User: My target is the bacterial UPF0235 protein ACD_30C00047G0016, and my binder is a nanobody.

Target: MKISVSAKPKSKKEFIKKLKDFSYSVAVKEEAKEGRANEAVIKALSEYFNIPKSEIKIVTGLSFKQKIIELPLTEKEIKEIEDSKILQPRLIP

Starting design: QVQLQESGGGLVQAGGSLRLSCTTSGWRVYLFVDSWFRQAPGEEREFVGEIRLSDGTTRYADSVKGRFTISRDNAKNTFYLQMNSLKTEDTAVYYCARGYARRPYGNAKYYFPWGQGTQVTVSS

A model of the two together, with the target as the first chain:
Amino acid sequence: MKISVSAKPKSKKEFIKKLKDFSYSVAVKEEAKEGRANEAVIKALSEYFNIPKSEIKIVTGLSFKQKIIELPLTEKEIKEIEDSKILQPRLIP
Amino acid sequence: QVQLQESGGGLVQAGGSLRLSCTTSGWRVYLFVDSWFRQAPGEEREFVGEIRLSDGTTRYADSVKGRFTISRDNAKNTFYLQMNSLKTEDTAVYYCARGYARRPYGNAKYYFPWGQGTQVTVSS
Repeated sequence: MKISVSAKPKSKKEFIKKLKDFSYSVAVKEEAKEGRANEAVIKALSEYFNIPKSEIKIVTGLSFKQKIIELPLTEKEIKEIEDSKILQPRLIP
Repeated sequence: QVQLQESGGGLVQAGGSLRLSCTTSGWRVYLFVDSWFRQAPGEEREFVGEIRLSDGTTRYADSVKGRFTISRDNAKNTFYLQMNSLKTEDTAVYYCARGYARRPYGNAKYYFPWGQGTQVTVSS
């Protein structure tokens, strides 16, 4: 399914923040030149959702901060992932 | 963020047994499978087996069926590969990896993240 991403290149810290359902702000250290920020955004989403980078595609906004990104996940799966991040207890000390 | 770490590799004689462990950390969802792969020098990563988090269902490659068993200890966030009746052909680096249960199994390109690997050497 498609998600909305607001990319923040040249950030001091890398993070992903859920803004609302299916909408994220993604901060990366890389510059917005030569596709470096785009690769970093894909890598961050790969780690956030536990999906391979090759399965994440920027559909629109290659040259813009506002992007539409296709994930290999359903709405239900994204919701379960988000719920697990909020409510999951740490099972390993 | 999910992290995986293998342990338990080593040298074992053919016919012997060895148990590998993979400790997982980070968040869990019932959507996952926890899997073992192996890679011999000069070869592609080969699927060994996996366990589904939702119901504990296991699945194995034909080459290891009846000899290898996967189990999970949820209290320790650890899953295991028990390897019995080892053959020299089982010599490889063994990796644990995580995937989504709805994906085609056995194709390494659909699994993320991966552990660092642990060497298993079976001598004759």

How does the design sit?

Advisor: All structures and binding outcomes here are computed predictions, not measurements. Numbering is sequential along each chain. In the binder's CDR1, Trp27 lies against target Phe49, Asn50, Ile81, Lys85 and Gln88. In CDR3, Tyr100 hydrogen-bonds to the backbone of target Phe49, Phe112 covers the stretch around target Ile51, and Arg102 and Arg103 pair with target Glu77 and Glu55, respectively. This is our first template, the running best against which each trial is judged.

User: What does W27S do to the binder?

Advisor: It replaces the tryptophan spanning target Phe49, Asn50 and the Ile81 region. Computed binding goes down. No reliable pose emerges, but serine is probably too small to cover that surface.

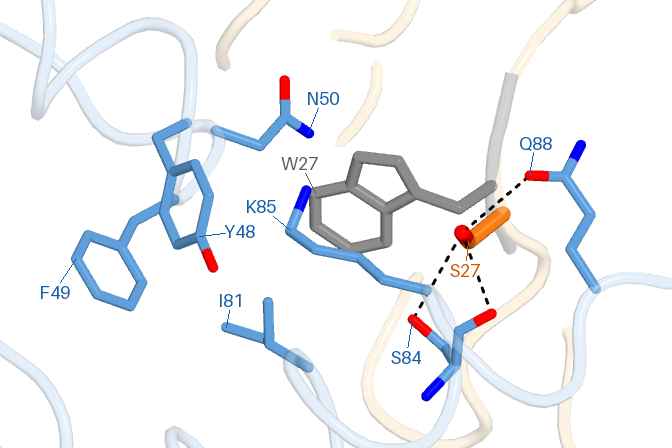
W27S near target Phe49, Asn50, Ile81 and Lys85, with the old side chain gray, the new one orange and target residues blue. Throughout, dashed lines are the polar contacts of just the one model drawn; only those that persist from model to model count as bonds in the text.

User: And L31Y+K109F?

Advisor: Binder Leu31 rests against target Glu77 and Glu80, while binder Lys109 grazes target Pro52. The variant is predicted to bind worse. Its placement is uncertain, and neither edit can be blamed alone.

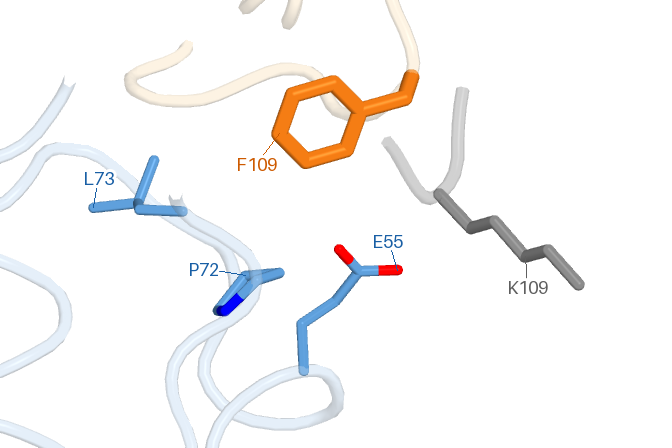
K109F, overlaid on the template's pose, with target Glu55, Pro72 and Leu73.

User: What about F32L?

Advisor: Binder Phe32 leans on target Asn50. With leucine, computed binding goes down. There is no dependable pose, though a flat ring may suit the asparagine's amide better than a branched chain.

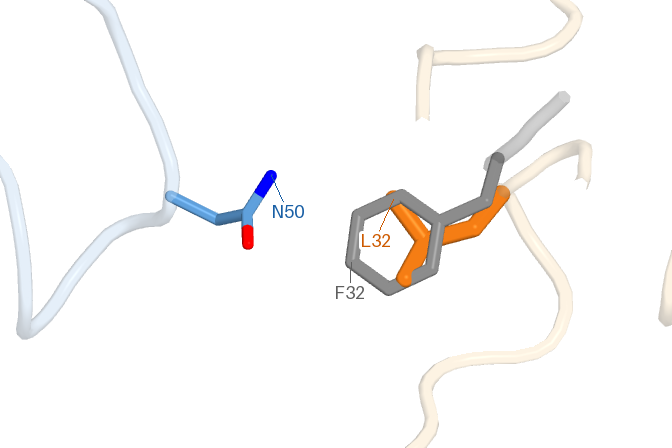
F32L beside target Asn50.

User: How does R103K fare?

Advisor: Binder Arg103 forms a salt bridge with target Glu55 and a hydrogen bond to the backbone of target Pro72. Computed binding goes up, making this the template. Lysine keeps only the salt bridge, and binder Arg28 loses its contact with target Leu91, so the contacts don't explain the gain.

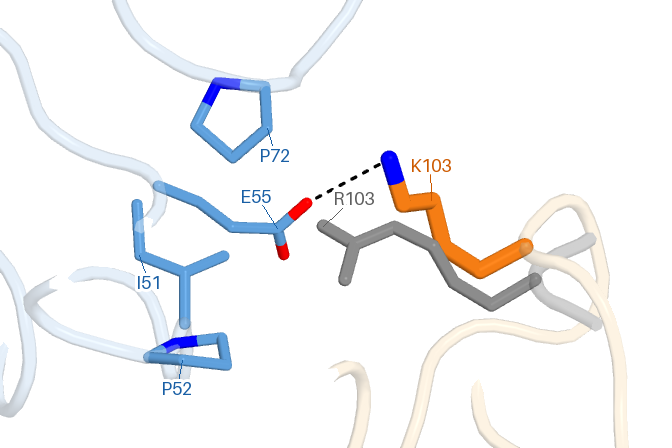
R103K with target Ile51, Pro52, Glu55 and Pro72.

User: What happens with K103V?

Advisor: This removes the lysine paired with target Glu55, and the design is predicted to bind far worse. It cannot be placed with confidence. Valine is short and uncharged, so losing the salt bridge is the likely cost.

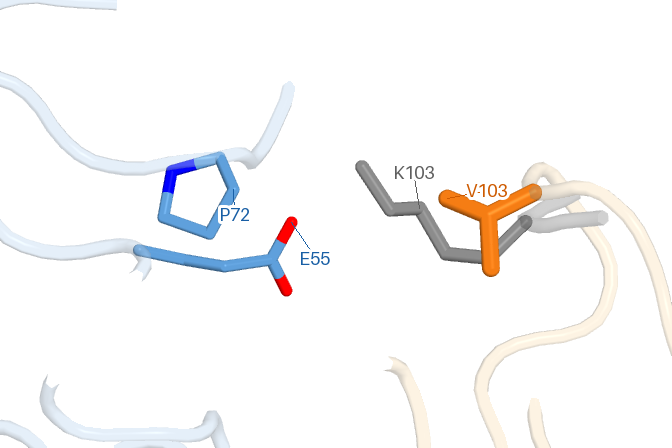
K103V, overlaid on the template's pose, with target Glu55 and Pro72.

User: And V29T?

Advisor: Binder Val29 only brushes target Glu80, Ile81 and Ser84. Computed binding goes up sharply, and the edit joins R103K in the template. Thr29 hydrogen-bonds to target Glu80. Threonine has nearly valine's shape, so it probably supplies a hydroxyl to that helix's carboxylate without disturbing the fit.

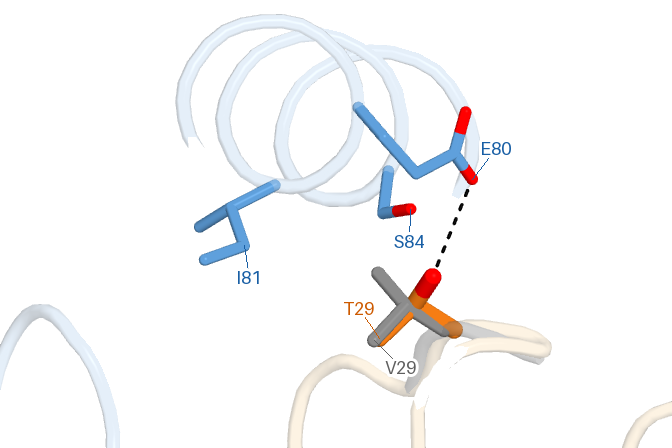
V29T beside target Glu80, Ile81 and Ser84.

User: What does T29N do?

Advisor: It replaces the threonine bonded to target Glu80, and computed binding goes down steeply. No trustworthy pose results. Asparagine can also donate hydrogen bonds, which suggests that this position needs threonine's reach and branched shape as well as polarity.

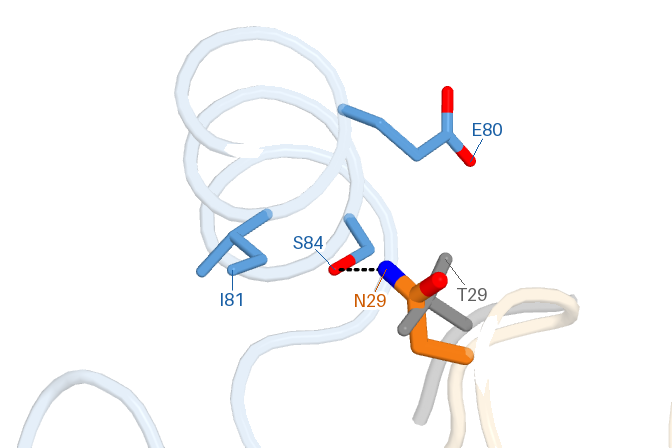
T29N beside target Glu80, Ile81 and Ser84.

User: How about G26L+F112W?

Advisor: Binder Gly26 just reaches target Gln88, and binder Phe112 lies across target Ser46, Glu47, Asn50, Ile51 and Pro52. The pair is predicted to bind far worse, with no settled pose. Leucine might restrict CDR1's backbone, or tryptophan might crowd its site, but this trial cannot separate them.

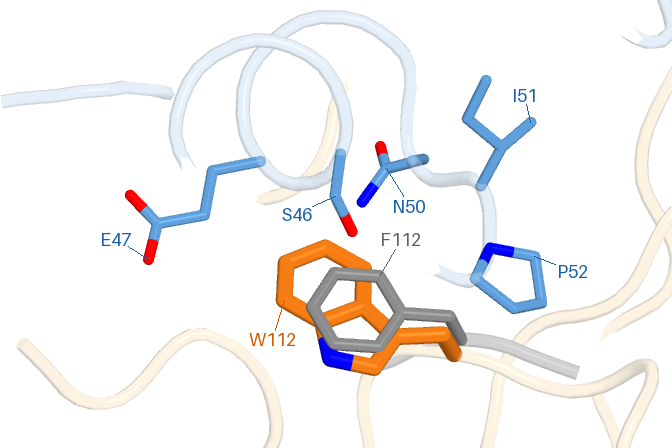
F112W with target Ser46, Glu47, Asn50, Ile51 and Pro52.

User: And W27Y+F32S?

Advisor: Binder Trp27 now touches target Phe49, Asn50, Ile81 and Lys85, and binder Phe32 also meets Asn50. Computed binding goes down a long way. The pose is unresolved. Changing both rings around that asparagine may undo the local packing, though each edit's share is unknown.

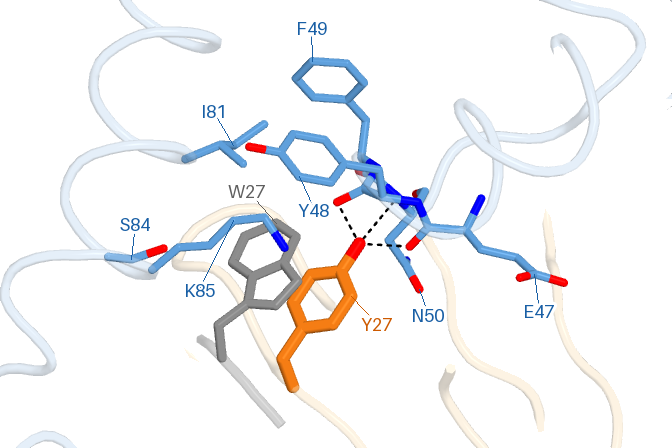
W27Y with target Phe49, Asn50, Ile81 and Lys85.

User: What comes of L31N?

Advisor: Binder Leu31 sits against target Glu77 and Glu80. With asparagine, the design is predicted to bind much worse. Asn31 hydrogen-bonds to Glu80, while binder Thr29 loses its own bond to that residue. The edit seems to trade one hydrogen bond for another while giving up leucine's packing against the glutamates' carbon chains.

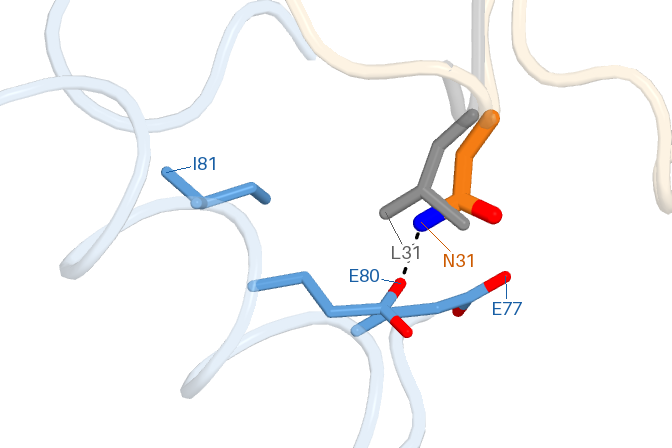
L31N beside target Glu77, Glu80 and Ile81.

User: What about W27F+R28I?

Advisor: Binder Trp27 contacts target Phe49, Asn50, Ile81 and Lys85, and the backbone of binder Arg28 hydrogen-bonds to target Ser84 and Gln88. Computed binding goes up, so both edits enter the template. Phe27 keeps the tryptophan's partners except Phe49, while Ile28 gives up those hydrogen bonds and rests on target Leu91. A compact ring with a hydrophobic neighbor may fit this edge better, but neither edit earns the credit alone.

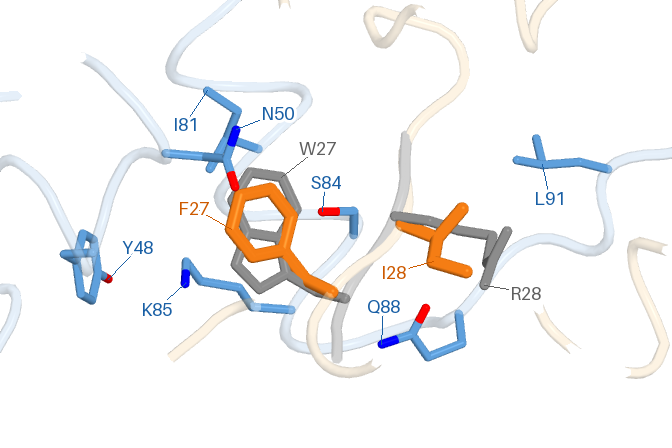
W27F+R28I with target Asn50, Ile81, Ser84, Lys85, Gln88 and Leu91.

User: How does K103R+F112G do?

Advisor: Binder Lys103 pairs with target Glu55. Binder Phe112 covers target Glu47, Asn50, Ile51 and Pro52, and its backbone hydrogen-bonds to Asn50. The variant is predicted to bind far worse and has no reliable placement. Glycine removes a whole ring and loosens the backbone, a plausible cause that this trial does not isolate.

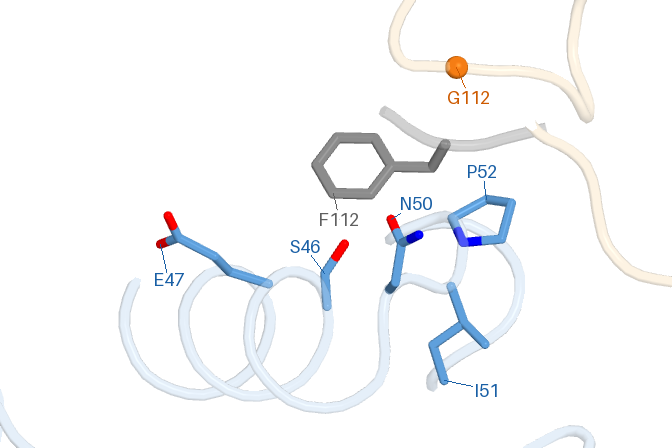
F112G with target Glu47, Asn50, Ile51 and Pro52.

User: And Y111R?

Advisor: Binder Tyr111, in CDR3, makes only glancing contact with target Pro52. Computed binding stays about level, and the template is unchanged. Arg111 also just skims Pro52, which may be why the swap matters little. Binder Lys103 gains a hydrogen bond to the backbone of target Pro72, without evident benefit.

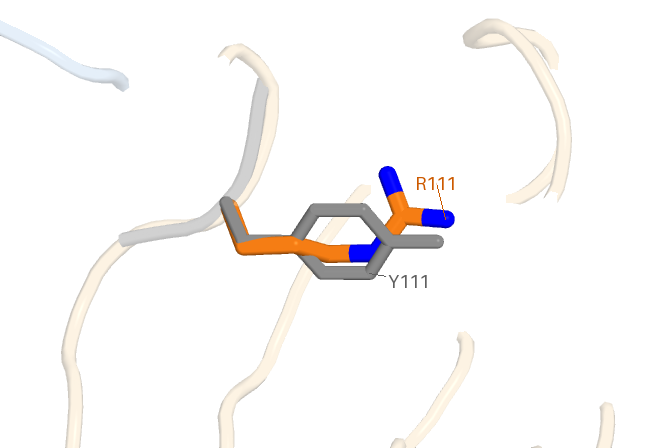
Y111R, with no target residue close enough to draw.

User: What does K103R do by itself?

Advisor: It returns arginine to the position facing target Glu55. The design is predicted to bind about as well, so the template keeps lysine. Arginine makes the same salt bridge, suggesting that positive charge is what counts and that lysine's earlier advantage depended on context. This also points to F112G as the main cost in K103R+F112G.

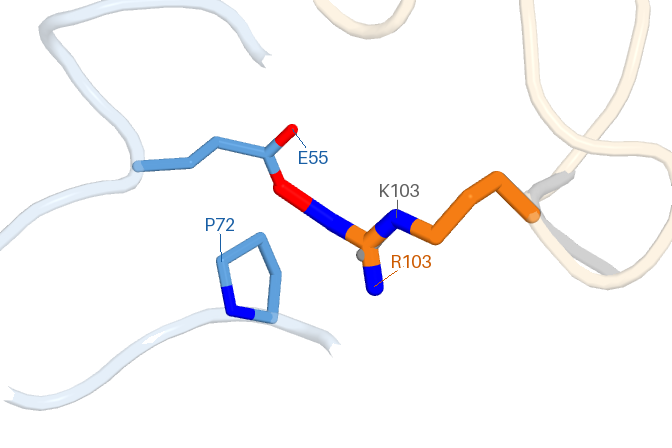
K103R with target Glu55 and Pro72.

User: How about R98D?

Advisor: Binder Arg98, at the base of CDR3, scarcely meets target Asn50. Computed binding goes down heavily, leaving no clear pose. So slight a contact doesn't explain that. Reversing the charge might unsettle the loop or repel this glutamate-rich face of the target.

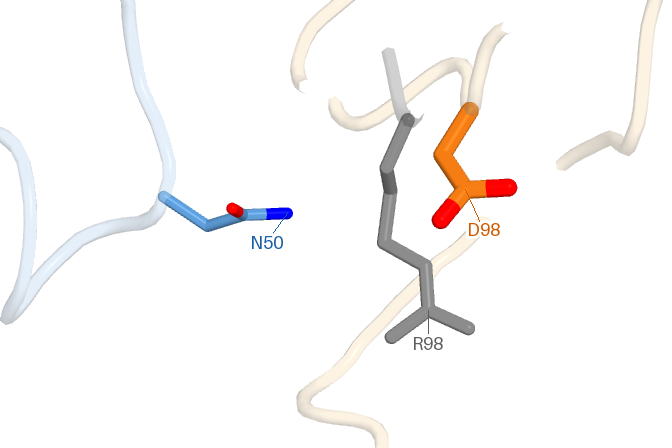
R98D near target Asn50.

User: And Y111I?

Advisor: This replaces the tyrosine that grazes target Pro52. The variant is predicted to bind far worse. Its pose is uncertain, and the contacts offer no explanation. Since arginine is tolerated here, a ring seems unnecessary, and isoleucine's branching next to the backbone may instead distort CDR3.

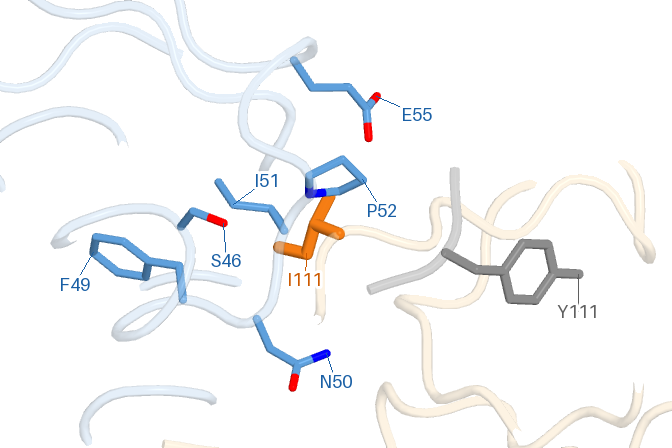
Y111I, overlaid on the template's pose, with target Asn50, Ile51, Pro52 and Glu55.

User: What happens with Y30K?

Advisor: Binder Tyr30, in CDR1, lies against target Glu80. Computed binding hardly moves, and the template keeps tyrosine. Lys30 only brushes Glu80 and forms no salt bridge, so the ring's packing probably contributes little.

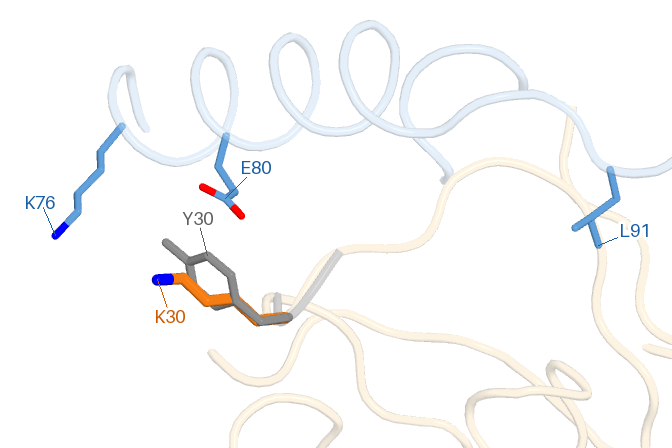
Y30K with target Lys76, Glu80 and Leu91.

User: Which design ranks best overall?

Advisor: The one carrying W27F+R28I+V29T+R103K, which is predicted to bind far better than the start and has a confidently modelled interface.

Its sequence: QVQLQESGGGLVQAGGSLRLSCTTSGFITYLFVDSWFRQAPGEEREFVGEIRLSDGTTRYADSVKGRFTISRDNAKNTFYLQMNSLKTEDTAVYYCARGYARKPYGNAKYYFPWGQGTQVTVSS

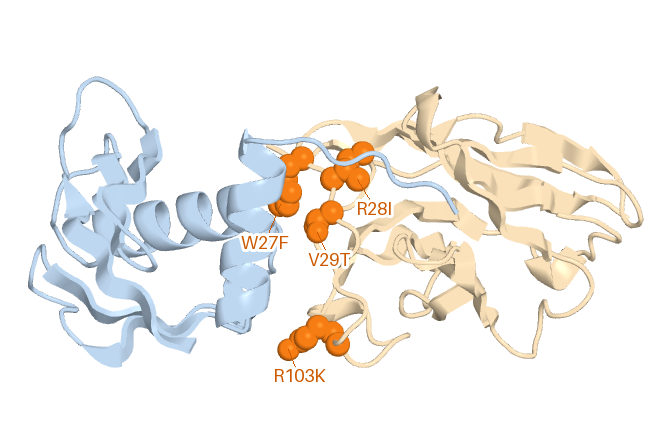
The final complex, with the target pale blue, the binder pale orange and side chains that differ from the start as orange spheres.

User: What does this target want from a binder?

Advisor: In CDR1, the predictions favor threonine at 29 to hydrogen-bond with target Glu80, leucine at 31 against target Glu77 and Glu80, and aromatic rings at 27 and 32 around target Asn50. Phenylalanine at 27 is favored together with isoleucine at 28, which reaches target Leu91.

In CDR3, they favor a long, positive side chain at 103 for target Glu55 and, judging from paired edits, phenylalanine at 112 over target Ile51 and Pro52. Binder Tyr100 and Arg102 keep their bonds to the target's Phe49 backbone and Glu77, though no trial tests them.

The predictions argue against small or nonaromatic replacements for the rings at binder positions 27, 32 and 112, asparagine at 29 or 31, valine at 103, aspartate at 98 and isoleucine at 111. Those last two suggest caution even where a residue hardly touches the target. A new hydrogen bond appears to help when it leaves the neighboring packing and bonds intact.